Mutations in a minibinder against a Halomonas DUF3168 domain-containing protein

The target was a DUF3168 domain-containing protein from Halomonas, and the sequence used may represent one domain of it. The site consisted mainly of β-strands, together with an adjoining loop and the protein's N-terminal segment. The binder was a helical minibinder of 89 residues.

Target sequence: MITDFYYICSQSSELQALLNDSNNDIKIFPILAPQGTGYPYIKYQTISVTTYSLLAHDDVADQVRVQVDIFAKKYSDTTSIAKEIRKTFKDLAKVEFRFEDFDNTALVYRYSLEIQFIQDVDFT

Starting binder: NMVDQIRYVLKFSDEDLDEYIREVGDERAVAADLESILEVLERFIDEFSEEDYRRFAKKISYLEKRFDKPFRRIKRRFERVIREARRRR

Computed backbone of the complex, before any changes:
Amino acid sequence: MITDFYYICSQSSELQALLNDSNNDIKIFPILAPQGTGYPYIKYQTISVTTYSLLAHDDVADQVRVQVDIFAKKYSDTTSIAKEIRKTFKDLAKVEFRFEDFDNTALVYRYSLEIQFIQDVDFT
Amino acid sequence: NMVDQIRYVLKFSDEDLDEYIREVGDERAVAADLESILEVLERFIDEFSEEDYRRFAKKISYLEKRFDKPFRRIKRRFERVIREARRRR
Repeated sequence: MITDFYYICSQSSELQALLNDSNNDIKIFPILAPQGTGYPYIKYQTISVTTYSLLAHDDVADQVRVQVDIFAKKYSDTTSIAKEIRKTFKDLAKVEFRFEDFDNTALVYRYSLEIQFIQDVDFT
Repeated sequence: NMVDQIRYVLKFSDEDLDEYIREVGDERAVAADLESILEVLERFIDEFSEEDYRRFAKKISYLEKRFDKPFRRIKRRFERVIREARRRR
């Protein structure tokens, strides 16, 4: 079963407090954010899948890497959201820092994380 | 909510999909994202319409064309979702 980044985050009252819009909808978007989305917000997408043999020679699993990008006008908002994501996924997945950047045109900070899930391979 | 998230993705244009492919570039990663969409379509099966399924089918077809590869497992699972949805109506 594929772990649902959006679903897990949407259960966190702390992430809701950091990311909800005026309608109480959490601003986490798959692949592309809607045009005109207010800051801060997250977009996420799968960036790679790597197949591994697990402990036994017949067991196979996929490592799924999900890129999670945090966009904010203030740098401290990016690090606060990143800290909360690390807490949320502490026992569920490996979370690694990817990079951070600043868009000089949009005047927006980008803070990028990678979340690594392990998924059993379907043999059908 | 998760249903609205998926409806948003289902409305992506071919240009949106081209941008996605440019950023990702890996058909296995794209397949994993398609499987995530299917999981939501199946979990919330009563919330999605025939139009939603038609849009997803078009996205699969476009992505198969762009990668020049079939997404056979995804299409097989999707057909099961469609059959179950029609049985419930």

All structures and binding effects described here were computed, and experiments would be needed to confirm them. Each mutant was built on and compared with the reference, meaning the best design up to that point.

The first mutant had leucine in place of binder Ala32, in helix 3, and valine in place of Ile74, in helix 5. Ala32 grazed target Thr46 and Val49, while Ile74 made no lasting contact. Predicted binding was essentially unchanged, so the starting design remained the reference. Leu32 rested against target Val49 and Val64, but this added hydrophobic contact brought no evident benefit.

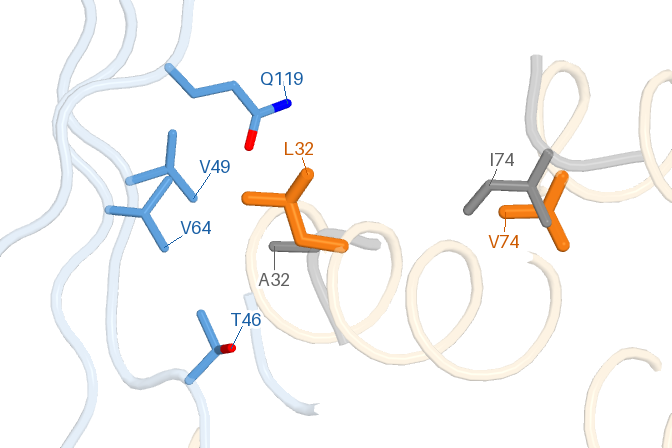
The mutant with leucine in place of Ala32 and valine in place of Ile74, near target Thr46, Val49 and Val64, with old side chains in gray, new ones in orange and target residues in blue. In every panel, a dashed line is a polar contact in that particular model; the text counts only contacts that most of the models share.

Glutamine was tried in place of binder Met2, a helix 1 residue lying against target Tyr6 and Tyr7. The modelled interaction stayed about as strong, and the mutation was not kept. Gln2 still touched Tyr6, suggesting that the Tyr7 contact was dispensable.

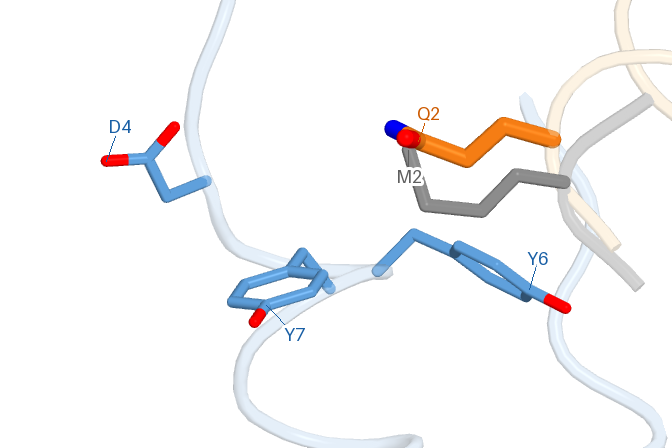
Glutamine in place of Met2, with target Tyr6 and Tyr7.

Alanine was put in place of binder Gln5, also in helix 1, which contacted target Tyr6 and Pro30 and hydrogen-bonded to the backbone of Ile28. This mutant was predicted to bind worse and was dropped. It could not be placed reliably on the target. A methyl group has neither the reach nor the hydrogen-bonding ability of an amide side chain, which probably explained the loss.

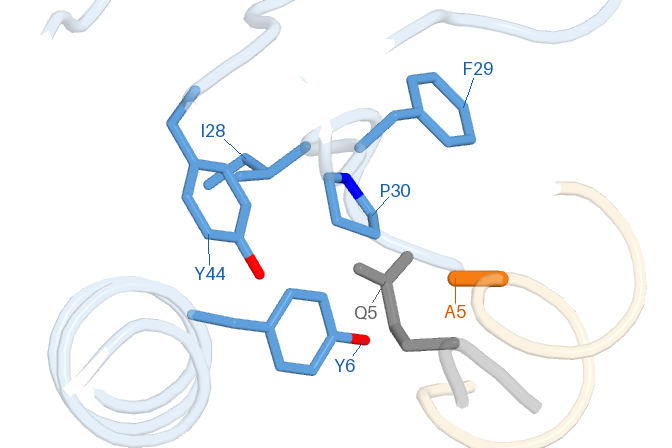
Alanine in place of Gln5, with target Tyr6, Ile28 and Pro30.

In helix 2, histidine was introduced in place of binder Glu19, which leaned on target Leu32. Modelled binding held steady, and the reference stood. His19 touched the same leucine, so a negative charge seemed unnecessary here. Elsewhere, binder Val40 came into contact with target Thr3.

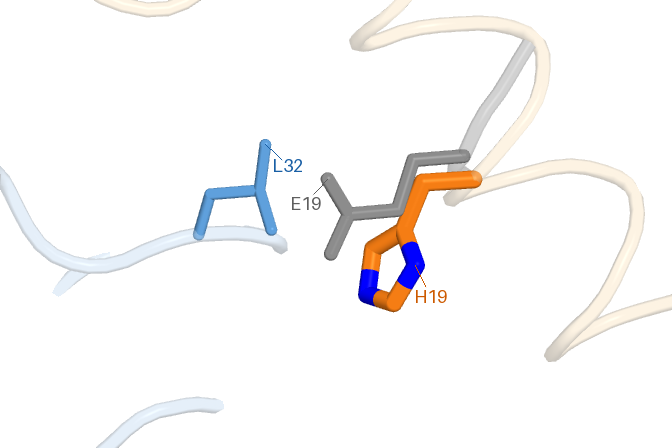
Histidine in place of Glu19, with target Leu32.

Another mutant carried methionine in place of binder Val40, a helix 3 residue without a stable target contact in the reference. It was predicted to bind about as well and was set aside. The longer side chain reached target Thr3, apparently too peripheral a contact to matter.

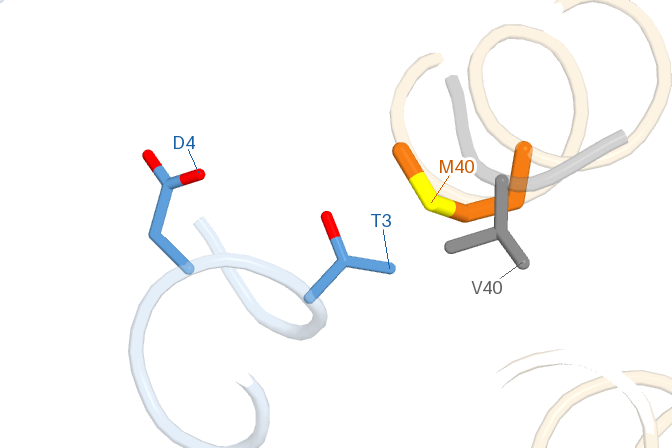
Methionine in place of Val40, with target Thr3 and Asp4.

Threonine was tested in place of binder Arg28, in helix 3, which lay along target Val49 and hydrogen-bonded to Thr51. The modelled interaction became weaker, and the mutation was discarded. No dependable binding arrangement emerged. Short, uncharged threonine plausibly lacked the reach and charge suited to a patch that included target Asp62.

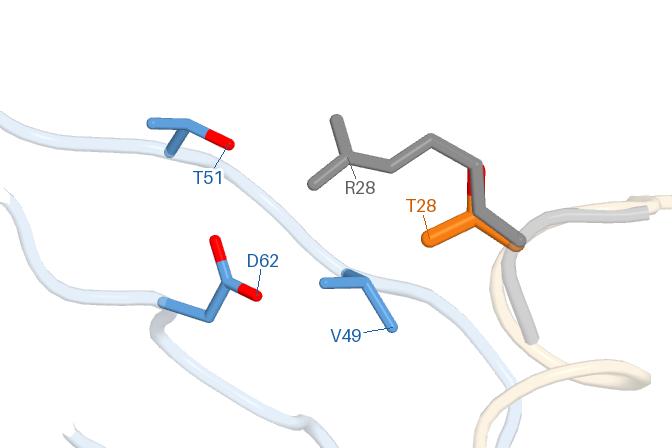
Threonine in place of Arg28, overlaid on the reference pose, with target Val49, Thr51 and Asp62.

Alanine was next placed at the position of binder Val9, which sat against target Pro30 from helix 1. There was no appreciable change in predicted binding, and the reference was retained. Ala9 no longer held the proline, and binder Tyr8 lost its packing and backbone hydrogen bond with target Leu32. Neither loss seemed costly in this design.

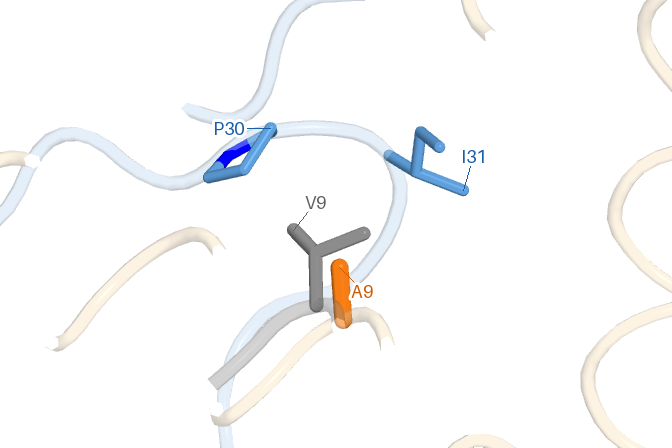
Alanine in place of Val9, with target Pro30 and Ile31.

The same Pro30 contact was probed with methionine in place of binder Val9. Again the modelled interaction was of similar strength, and valine stayed. Met9 reached target Ile2 as well as Pro30, and binder Val40 met target Thr3, but binder Phe12 slipped off target Leu32. Position 9 thus appeared to tolerate both smaller and larger nonpolar residues.

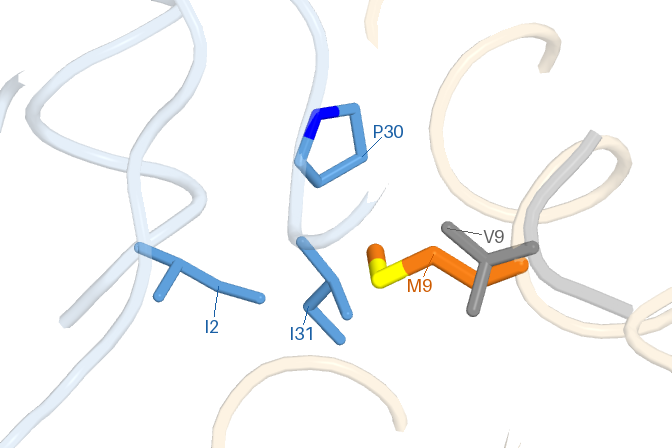
Methionine in place of Val9, with target Ile2, Pro30 and Ile31.

A double mutant had arginine in place of binder Tyr20 and glutamate in place of Ala29. Tyr20, in helix 2, covered target Ile31, and Ala29, in helix 3, fitted against Thr46 and Ile47. The pair was predicted to bind far worse and was abandoned. Its position on the target was uncertain. Both mutations put a charge against largely nonpolar surface, a likely penalty, although their shares could not be separated.

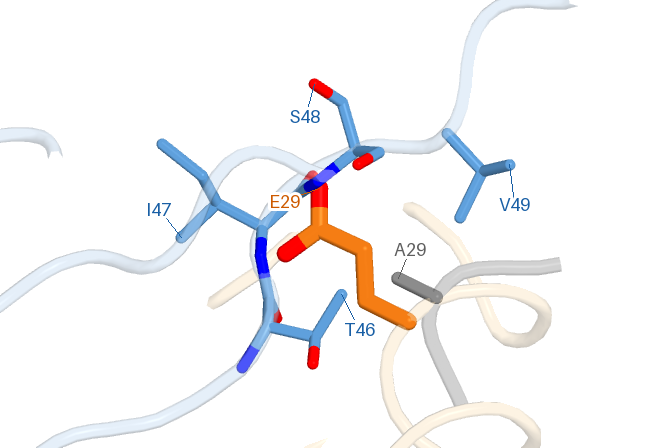
Glutamate in place of Ala29, overlaid on the reference pose, with target Thr46, Ile47 and Val49.

Lysine was then tried in place of binder Arg28, the partner of target Val49 and Thr51. Predicted binding was comparable, and arginine was retained. Lys28 only brushed Val49 and lacked the Thr51 hydrogen bond. Taken with the threonine mutant, this suggested that a long, positively charged side chain mattered more than that particular bond.

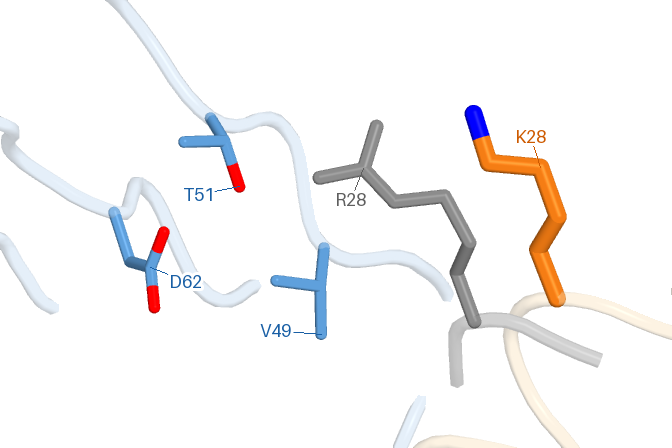
Lysine in place of Arg28, with target Val49, Thr51 and Asp62.

Asparagine in place of binder Phe12 was combined with aspartate in place of Glu23. Phe12, in the loop after helix 1, rested on target Ile31 and Leu32. Glu23, in helix 2, formed a salt bridge with target Lys43 while lying near the like-charged Asp69. The modelled interaction was much weaker, with no well-defined placement, and neither mutation was kept. Removing the aromatic cover, shortening the acid's reach toward Lys43, or both could have been responsible.

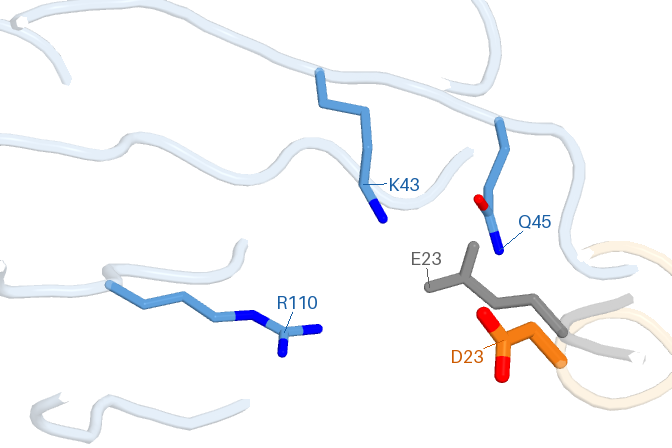
Aspartate in place of Glu23, with target Lys43, Gln45 and Arg110.

Asparagine was introduced in place of binder Tyr8, a helix 1 residue that lay on target Leu32 and Pro34 and hydrogen-bonded to the backbone of Leu32 and Ala33. This mutant was predicted to bind far better and became the reference. Asn8 kept the Leu32 hydrogen bond and the Pro34 contact. Binder Gln5 now also touched target Phe29, Tyr20 touched target Gln45, and Glu23 hydrogen-bonded to target Gln67. The compact amide may have satisfied the loop backbone while letting the binder settle more favorably than the bulky ring had allowed.

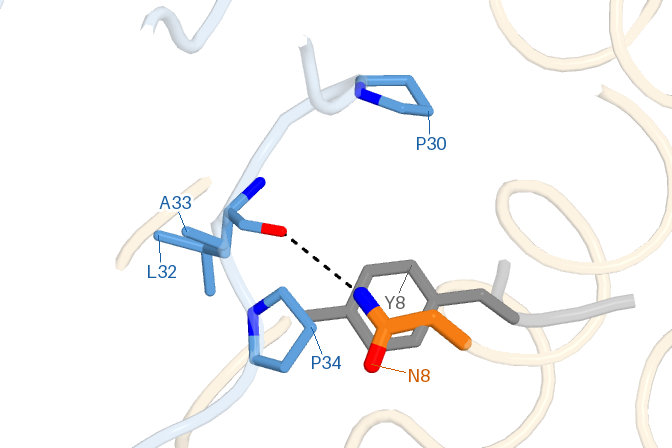
Asparagine in place of Tyr8, with target Leu32, Ala33 and Pro34.

On this background, asparagine in place of binder Gln5 was paired with proline in place of Asp68. Gln5 now lay against target Tyr6, Phe29 and Pro30, whereas Asp68 occupied a loop with no persistent target contact. The modelled interaction grew stronger, and both mutations entered the reference. Asn5 touched Pro30 and restored the hydrogen bond to the target Ile28 backbone. Binder Met2 regained target Tyr7, and Glu23 hydrogen-bonded to target Gln45. The shorter amide may have suited the backbone better, but Pro68, though still off the interface, could have helped by stiffening its loop.

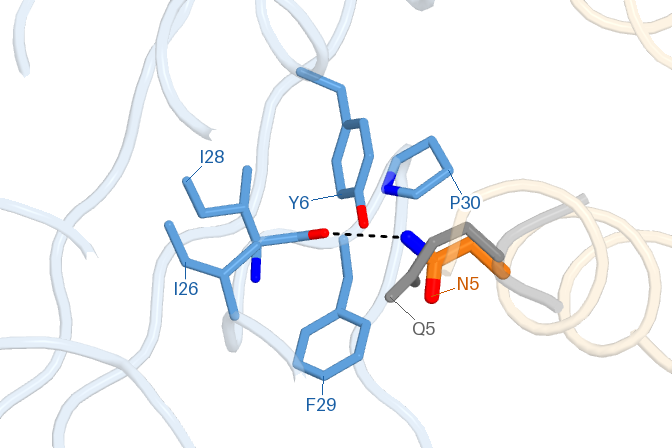
Asparagine in place of Gln5, with target Ile28, Phe29 and Pro30.

The next mutant had leucine in place of binder Met2, tyrosine in place of Ser36 and lysine in place of Arg73. Met2 contacted target Thr3, Tyr6 and Tyr7; Ser36, in helix 3, touched Ile2; and Arg73, in helix 5, hydrogen-bonded to the Thr124 backbone. The combination was predicted to bind better and was adopted as the reference. Tyr36 lay against target Ile2 and Tyr44 and hydrogen-bonded to the latter, while Leu2 kept only Tyr6 and Lys73 made no regular contact. Binder Asn5 gained target Phe29, whereas Val24 and Asp33 lost target Ile47 and Ile2, respectively. The tyrosine's added surface and hydroxyl were a plausible source of the gain, but it was not tested alone.

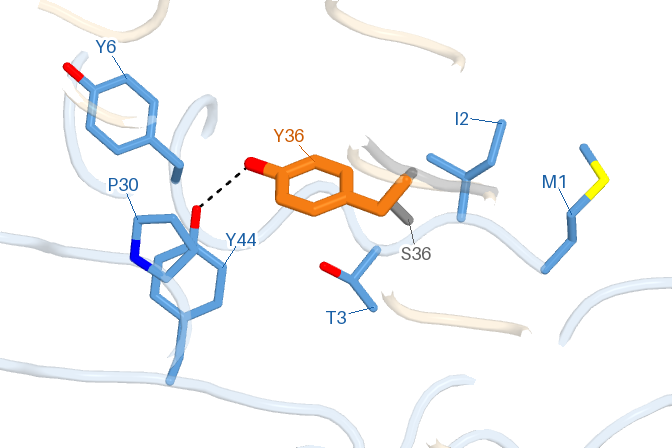
Tyrosine in place of Ser36, with target Ile2 and Tyr44.

Methionine in place of binder Phe12, the ring covering target Ile31 and Leu32, was tested with glutamate in place of Arg22, a helix 2 residue without a steady partner on the target. Predicted binding became much worse, and the mutant was rejected. The binder adopted a different pose, with Met12 against target Leu55 and His57 and Glu22 still unengaged. Flexible methionine may have been a poor substitute for the flat ring, though the charge reversal could also have contributed.

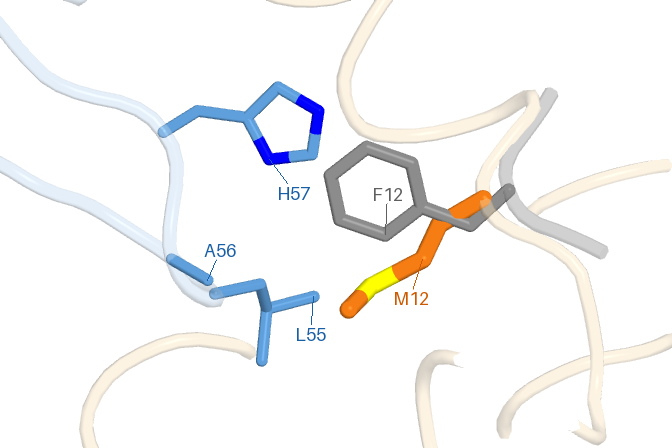
Methionine in place of Phe12, with the reference binder overlaid on the mutant's pose, near target Leu55 and His57.

Another triple mutant carried serine in place of binder Asn1, leucine in place of Ala32 and glutamine in place of Asp33. Asn1 only skimmed target Tyr6 and Asp25. Ala32 and Asp33, in helix 3, both touched target Thr46, and Asp33 hydrogen-bonded to its side chain and backbone. The modelled interaction weakened greatly, so the reference was unchanged. Ser1 remained marginal, Leu32 met target Ile2, Val49 and Val64, and Gln33 touched Ile31 but kept only the backbone bond to Thr46. Binder Val24 regained target Ile47, while Glu23 lost a salt bridge to target Arg110. Because leucine at 32 had been tolerated earlier, suspicion fell on Gln33, although leucine might have fitted this reference less well.

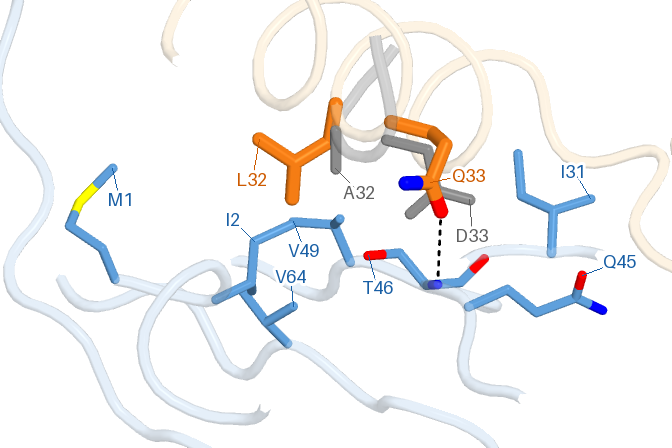
Glutamine in place of Asp33 and leucine in place of Ala32, with target Ile31, Thr46, Val49 and Val64.

Arginine in place of binder Asp26 was combined with phenylalanine in place of Tyr36. Asp26, in the loop before helix 3, lightly touched target Ile47 and Ser48, and Tyr36 engaged Ile2 and Tyr44. This mutant was predicted to bind far worse and was not carried forward. The pose changed, taking Phe36 to target Tyr52, Leu54, Ala61 and Ile118 and leaving Arg26 without a stable contact. Loss of the hydrogen bond to Tyr44 was one possible cause, and the reversed charge at 26 another.

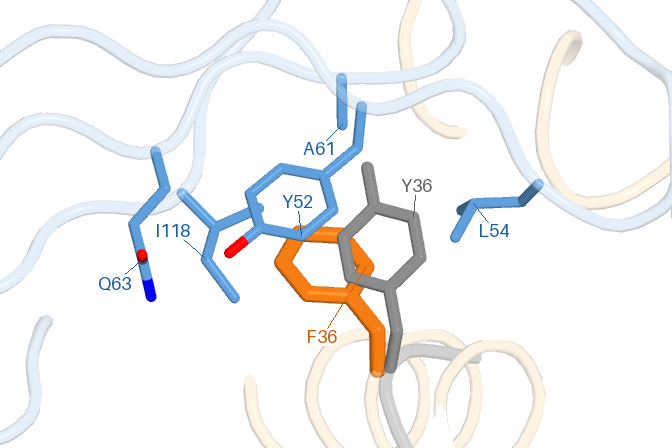
Phenylalanine in place of Tyr36, with the reference binder overlaid on the mutant's pose, near target Tyr52, Leu54, Ala61 and Ile118.

Asparagine in place of binder Asp16 was paired with leucine in place of Arg28. Asp16, in helix 2, touched target Leu32. Arg28 by now lay on target Val49, hydrogen-bonded to its backbone and to Thr51, and formed a salt bridge with Asp62. The modelled interaction was far weaker, and the mutant was discarded. No trustworthy pose was found. Leucine could supply none of these polar interactions, consistent with the earlier preference for a long cation, though an effect of Asn16 was not excluded.

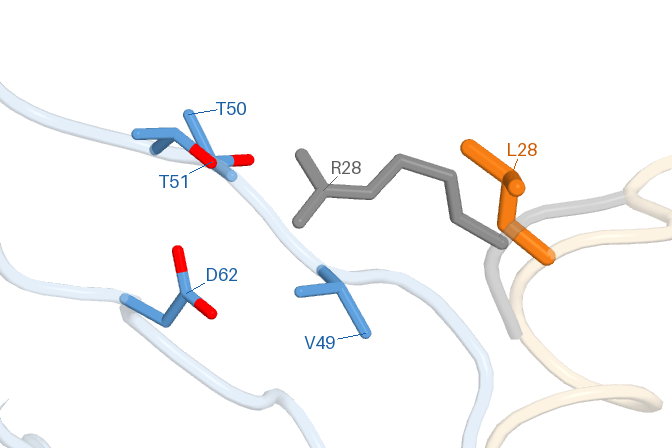
Leucine in place of Arg28, overlaid on the reference pose, with target Val49, Thr51 and Asp62.

The best design overall therefore differed from the start by Leu2, Asn5, Asn8, Tyr36, Pro68 and Lys73. It was predicted to bind far better than the starting binder, through a confidently modelled interface.

Final binder: NLVDNIRNVLKFSDEDLDEYIREVGDERAVAADLEYILEVLERFIDEFSEEDYRRFAKKISYLEKRFPKPFRKIKRRFERVIREARRRR

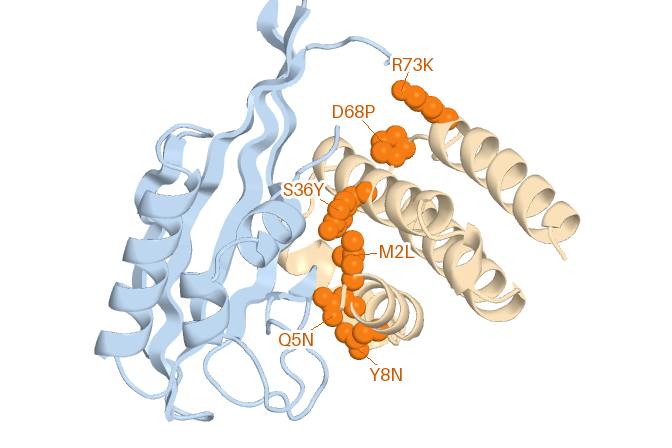
The final complex, with the target in pale blue, the binder in pale orange and side chains that differ from the start as orange spheres.

Along the target's Ile28 to Pro34 stretch, the predictions favored small amides at binder positions 5 and 8 that could hydrogen-bond to the backbone, with asparagine at 8 giving the clearest single gain. On the strands, they favored a long cation at 28 near target Asp62. They also supported, through combined mutations only, aromatic rings at 12 and 20 over target Ile31, glutamate at 23 facing Lys43 and Arg110, alanine at 29 and aspartate at 33 against Thr46, and tyrosine at 36 against Ile2 and Tyr44. Positions 2, 9, 19 and 40 appeared permissive, and extra hydrophobic contact at 9, 32 or 40 brought no predicted benefit. The predictions argued against a bulky ring at 8, alanine at 5, shorter uncharged residues at 28 and, less certainly, charges against the nonpolar surface at 20 and 29.